The binder covers a largely helical, hydrophobic surface on a Schistocerca protein annotated as leucine-rich melanocyte differentiation-associated protein-like. It is a two-helix minibinder of 65 residues. All structures and outcomes here come from models, and none has been checked by experiment.

Target sequence: MTSLTSHVYVDQRDNADITPYENERLSLVDENLSHMPYNVVDSYGILLKILDLTRNKFKNLDFLSEFPNLTSLILDRNELDSETILPHLPNLQLLWLNYNKVDELFPFIRNLQRSCPNLRFLSMMGNPAAPSYLNGGTVYEHIQYRLFVISWFPHLIHLDDRYVTIHEKKEANRLFCRPFLERLAMRGGVFDTISSVLLAIERYFHRGHNRSTVI

Starting binder: MTQEEQYKYLLRKGDELMDLLSLAQKAEANGDKEKTRKYRSKLRKLYEKVKKEFKEFKKEAEEAQ

Folding the sequences together gives this model.
Amino acid sequence: MTSLTSHVYVDQRDNADITPYENERLSLVDENLSHMPYNVVDSYGILLKILDLTRNKFKNLDFLSEFPNLTSLILDRNELDSETILPHLPNLQLLWLNYNKVDELFPFIRNLQRSCPNLRFLSMMGNPAAPSYLNGGTVYEHIQYRLFVISWFPHLIHLDDRYVTIHEKKEANRLFCRPFLERLAMRGGVFDTISSVLLAIERYFHRGHNRSTVI
Amino acid sequence: MTQEEQYKYLLRKGDELMDLLSLAQKAEANGDKEKTRKYRSKLRKLYEKVKKEFKEFKKEAEEAQ
């Protein structure tokens, strides 16, 4: 067990600018892990801000509760699925979970918002729940997926491979404005807020009609 | 009904509308045609009711100015 911890340490004499001033960053890429070793938790738990776990076999993420100060988490190419739950990570701003096994967008996105309410950067390309032409998804389904995710994360700046545009934020709020309802009511008054909700539902029914017509 | 009571009512109904929308979209994503039909029907019914009440309350608020 101590050898695994030794293998993740970088020679500080040759890499001082990368590793020692970043005691807050740990990379365990391609280590065939399905569980977090206790000595890693014991050595780095509360210290870490950035954790890269790319190319492992993680599915259960309960161990992340031992890393409460994370701001960036990379879980690309793991075994996450739609039942995977992250513990509460209130400081997390960047989450990559590309090429996992998430196949149901809801309630996964709702649970993710509850665990990580302050996300600014999210990527989940290569999951079945993120439709694209590569997995048989239409352009319409891809756009719908983006707007749905955007509606759950009010601070999101970047989703997958591109920035979240102001147009996308406006359209997501019009279609799925529940996460912002009370905030909008405080700023624009109750009538403007309810008008936005009614418009979102009207567009939902209209979208169903347009989708049928297009097909 | 006071204006404050109208506001609380509309916000509560707004939450109910968004819950039904989420349920309808989840059912669509899961391919569950029966739940999709059920939640869309409930959503439309509530939407039409709230739309009418919203117009009435808004008109009353404008006349009180």

Each variant is compared with its parent, the best design up to that point. Mutations are always in the binder.

## Position 10

Q: What does L10I do in helix 1?

A: It is predicted to be tolerated, and the parent stays. Binder Leu10 lies against target Val190, Phe191 and Ile194, whereas isoleucine keeps only Ile194. The pose shifts, pairing binder Glu16 with target Arg114 but bringing binder Lys13 near the like charges of target Arg110 and Arg114. Gains and losses may cancel.

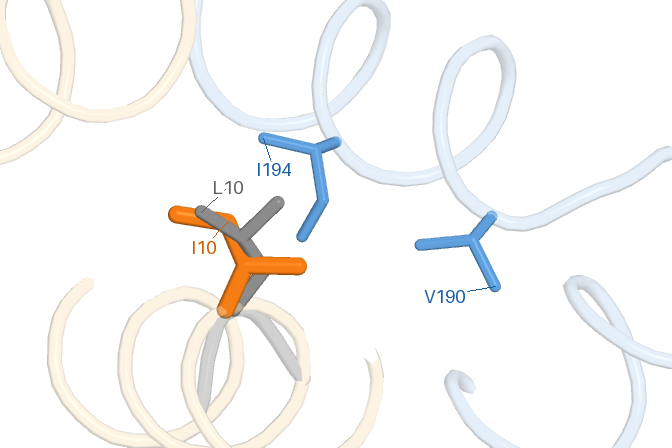
L10I near target Val190 and Ile194, with the old side chain gray, the new one orange and target residues blue. Only one of the repeated predictions is pictured each time, with dashes for its possible hydrogen bonds; the text follows the consensus of the predictions, so the two can differ.

## Position 26

Q: How does K26F fare in helix 1?

A: It is expected to enhance affinity and becomes the parent. Binder Lys26 has no lasting contact, but phenylalanine nestles against target Leu105, Gln144, Phe148 and Phe176, a mostly nonpolar patch that plausibly suits a ring. The binder also repositions, bringing its Met18, Leu23 and Ala24 against target Pro179, Phe106 and Tyr204, respectively.

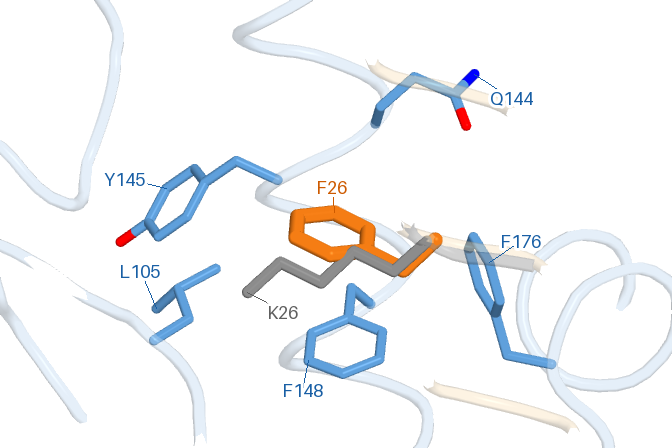
K26F among target Leu105, Gln144, Tyr145, Phe148 and Phe176.

## Position 14

Q: What follows from G14Q in helix 1?

A: The modelled interface deteriorates. Binder Gly14 only grazes target Leu181, Ile194 and Val197. Glutamine adds packing and hydrogen bonds to target Thr193 and the Ile194 backbone, but binder Leu10 loses target Val190, and binder Leu11 loses target Leu181 and Ala185. Glycine's small size probably lets those leucines sit close.

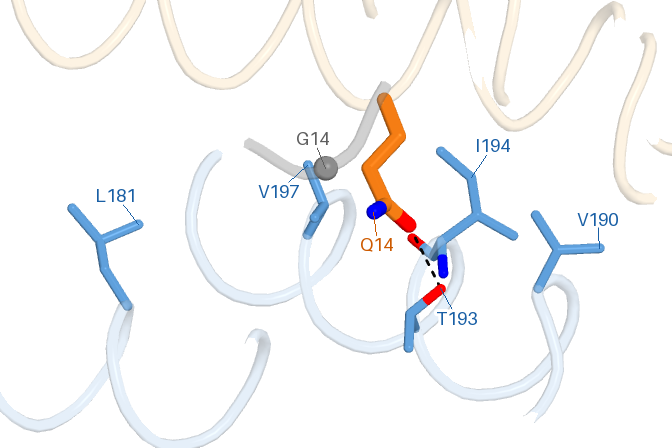
G14Q with target Leu181, Val190, Thr193, Ile194 and Val197.

## Position 50

Q: What is the effect of V50S in helix 2?

A: It is predicted to impair binding. Binder Val50 brushes target Leu198, while serine makes no persistent contact. So small a loss hardly explains the result; valine may also support packing between the binder's helices.

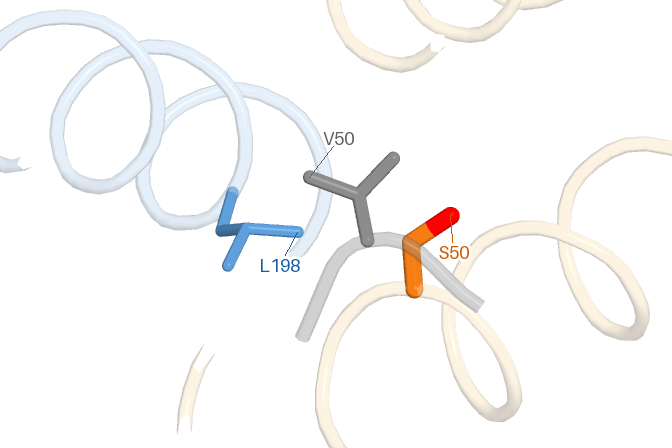
V50S beside target Leu198.

## Positions 19 and 40

Q: How does D19R+R40F, with a mutation in each helix, compare?

A: The pair is expected to reduce affinity. Binder Asp19 forms a salt bridge with target Arg178, whereas Arg19 merely skims target Phe106. Binder Phe40 retains packing on target Tyr204 and Phe205 but loses arginine's hydrogen bond to Tyr204. The pose moves, exchanging several other contacts. Charge reversal is a plausible cause, though this variant cannot separate the mutations.

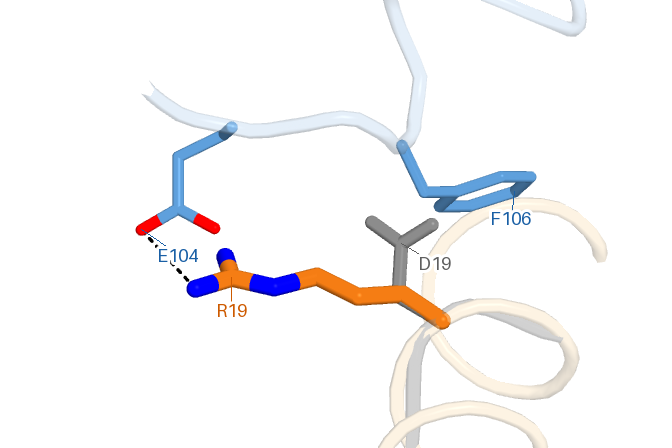
D19R with target Glu104 and Phe106.

## Position 25

Q: What happens with Q25K in helix 1?

A: The modelled interface improves, and Lys25 is carried forward. Like binder Gln25, lysine rests on target Phe176 and Tyr204, but it also hydrogen-bonds to the backbone of target Leu175. Its long chain appears to preserve the packing while delivering an amino group to a carbonyl.

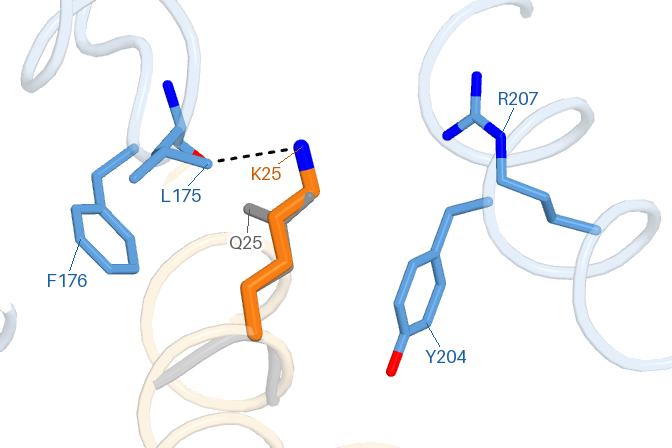
Q25K with target Leu175, Phe176, Tyr204 and Arg207.

## Positions 29 and 44

Q: What comes of A29L+R44V, in helices 1 and 2?

A: The combination is predicted to be advantageous, and both mutations join the parent. Binder Ala29 touches target Gln144; leucine instead meets target Leu175 and Phe176, and its backbone hydrogen-bonds to target Tyr140. Binder position 44 contacts target Phe205 as either arginine or valine, while binder Lys51 loses target Leu198. The added hydrophobic packing could explain the gain, but neither mutation is isolated.

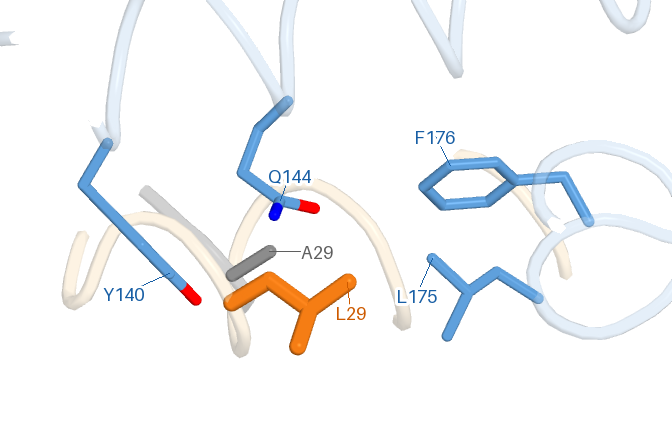
A29L with target Tyr140, Gln144, Leu175 and Phe176.

## Position 19

Q: What does D19S do in helix 1?

A: It is predicted to impair binding. In this parent, binder Asp19 forms salt bridges with target Arg110 and Arg178. Serine only brushes target Trp152 and Arg178. New packing by binder Ser22, Leu23 and Lys51 apparently cannot replace a negative charge between arginines.

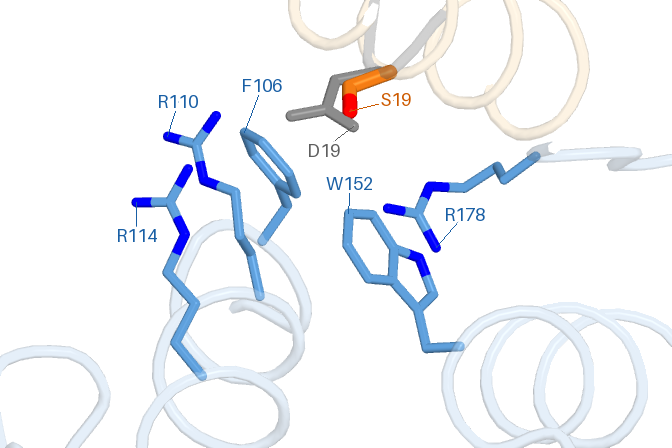
D19S with target Phe106, Arg110, Arg114, Trp152 and Arg178.

## Position 7

Q: How does Y7G affect the design, early in helix 1?

A: Predicted binding is essentially unchanged, and the parent is kept. Binder Tyr7 covers target Val190 and Phe191, while glycine scarcely reaches Val190. The ring may be dispensable because other binder residues, including Leu10, cover the same patch.

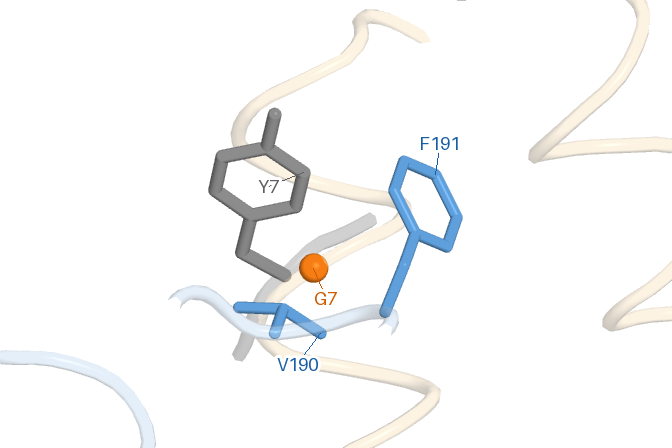
Y7G beside target Val190 and Phe191.

## Position 22

Q: And S22A, in the same helix?

A: The mutation is predicted to be tolerated, without displacing the parent. Binder Ser22 lightly touches target Phe148, Phe176 and Arg178, and alanine settles against Phe176. The hydroxyl seems to contribute little.

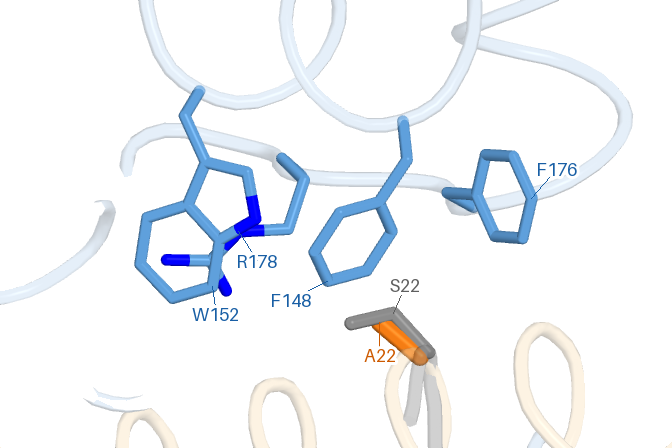
S22A with target Phe148, Trp152, Phe176 and Arg178.

## Position 26

Q: What is the result of F26D?

A: The modelled interface deteriorates sharply. Binder Phe26 sits among target Leu105, Gln144, Tyr145, Phe148 and Phe176, and aspartate holds none of them. Binder Met18 also loses target Pro179, and binder Leu29 loses target Leu175 and its hydrogen bond to Tyr140. A short, charged side chain seems poorly suited to this pocket.

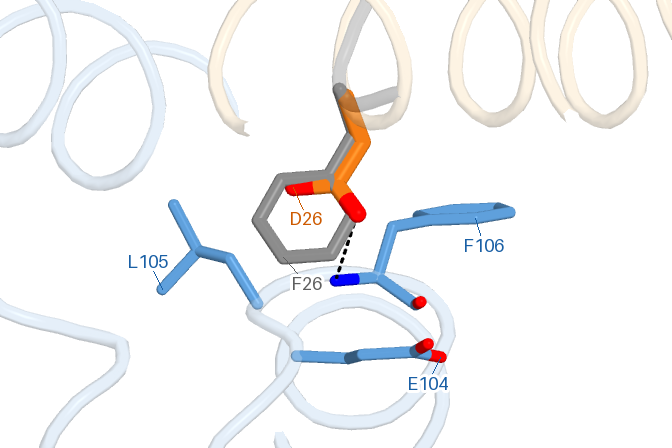
F26D with target Glu104, Leu105 and Phe106.

## Position 40

Q: How does R40F fare alone?

A: It is expected to leave affinity about the same, so Arg40 stays. Phenylalanine keeps the packing on target Tyr204 and Phe205 without the hydrogen bond. Binder Glu28 gains a salt bridge to target Arg207, and binder Tyr47 reaches target Phe205. This points to D19R as the problem in the earlier pair, although the parent has since changed.

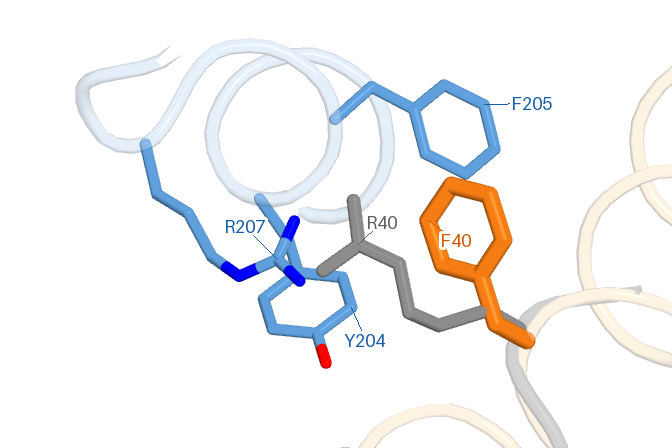
R40F with target Tyr204, Phe205 and Arg207.

## Positions 19 and 44

Q: What about D19S+V44R?

A: Together they are predicted to be damaging. Binder Ser19 again forfeits the salt bridges to target Arg110 and Arg178, although binder Asp15 now pairs with Arg178. Binder Arg44 contacts target Phe205, as valine does. Since D19S alone is also unfavorable, this says little about position 44.

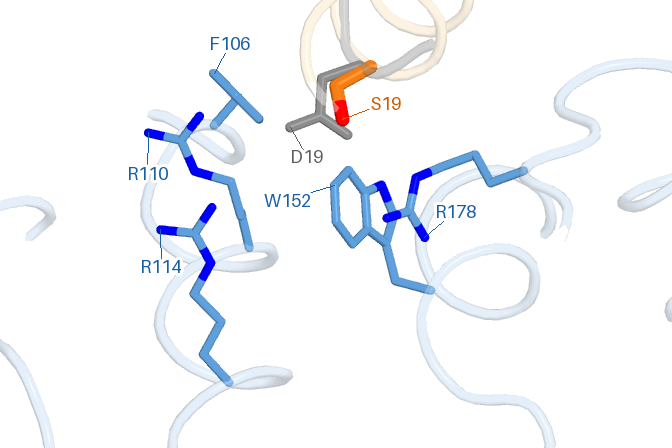
D19S, from the double variant, with target Phe106, Arg110, Arg114, Trp152 and Arg178.

## Positions 21 and 26

Q: What does L21G+F26I do in helix 1?

A: It is expected to reduce affinity greatly. Glycine removes binder Leu21's contact with target Tyr204, and binder Ile26 reaches only target Gln144 and Phe176. Binder Lys25 loses its packing and Leu29 its hydrogen bond, despite gains earlier in the helix. Both mutations remove nonpolar bulk, and glycine may loosen the helix, but their shares are unknown.

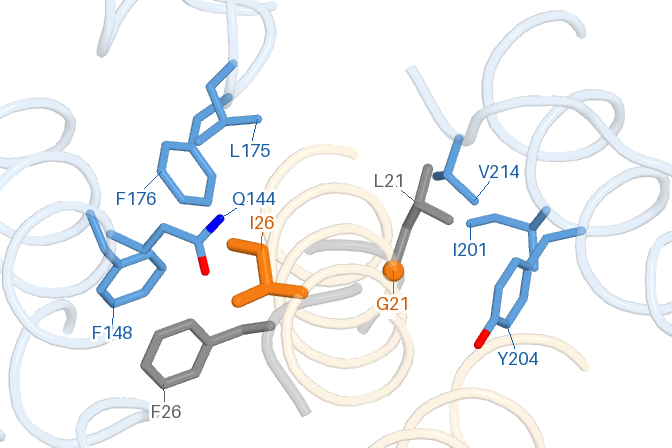
L21G+F26I with target Gln144, Phe148, Leu175, Phe176, Ile201, Tyr204 and Val214.

## Position 26

Q: How does F26T compare with the parent?

A: It is predicted to impair binding severely. Where binder Phe26 fills the pocket, threonine just grazes target Phe176, and binder Leu29 loses Phe176 too. Threonine is uncharged, so the missing ring, and not only charge, probably matters here.

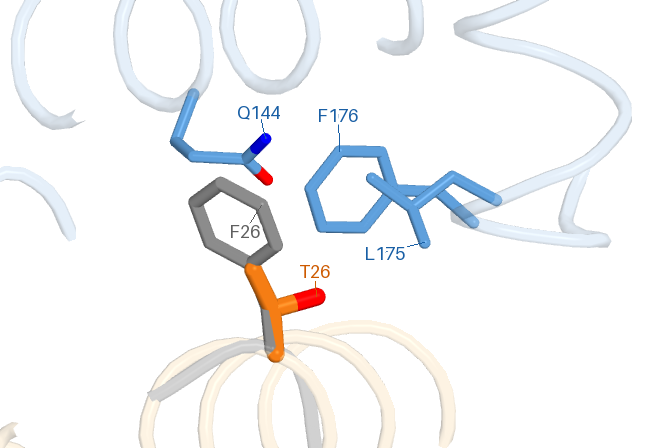
F26T with target Gln144, Leu175 and Phe176.

## The resulting design

The best design carries Q25K+K26F+A29L+R44V. It is predicted to bind far better than the starting binder, with a confidently modelled interface.

Final binder: MTQEEQYKYLLRKGDELMDLLSLAKFAELNGDKEKTRKYRSKLVKLYEKVKKEFKEFKKEAEEAQ

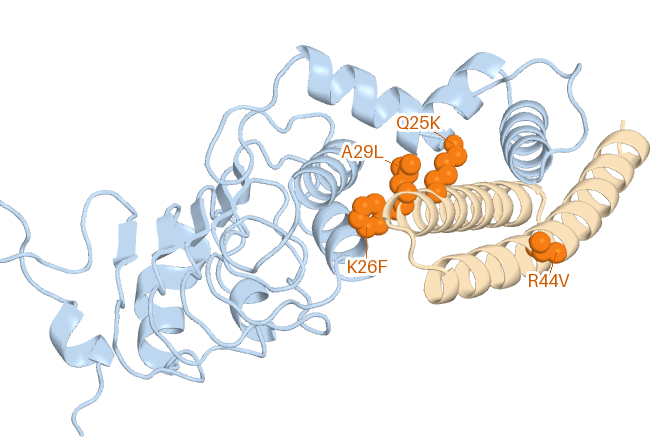
The final complex, with the target pale blue, the binder pale orange and side chains that differ from the start as orange spheres.

## What this target wants

The predictions favor a large aromatic side chain at binder position 26, against target Leu105, Gln144, Tyr145, Phe148 and Phe176; only phenylalanine is tried in that class. Beside it they favor Lys25, reaching the target's Leu175 backbone, and Leu29, though the latter is assessed only alongside Val44. Binder position 19 prefers a negative charge facing target Arg110 and Arg178.

Hydrophobic contacts carry much of the remaining interface. Binder Leu10, Leu11, Leu17, Leu21, Leu43, Tyr47, Phe54 and Phe57 cover the target surface from Leu181 to Phe205, though most are never varied. Binder positions 7, 10, 22 and 40 tolerate the single mutations tried.

The models argue against small or charged residues at binder position 26, losing the acid at 19, added bulk such as glutamine at 14, and serine at 50. New hydrogen bonds are no guarantee of better predicted binding when neighboring packing is lost.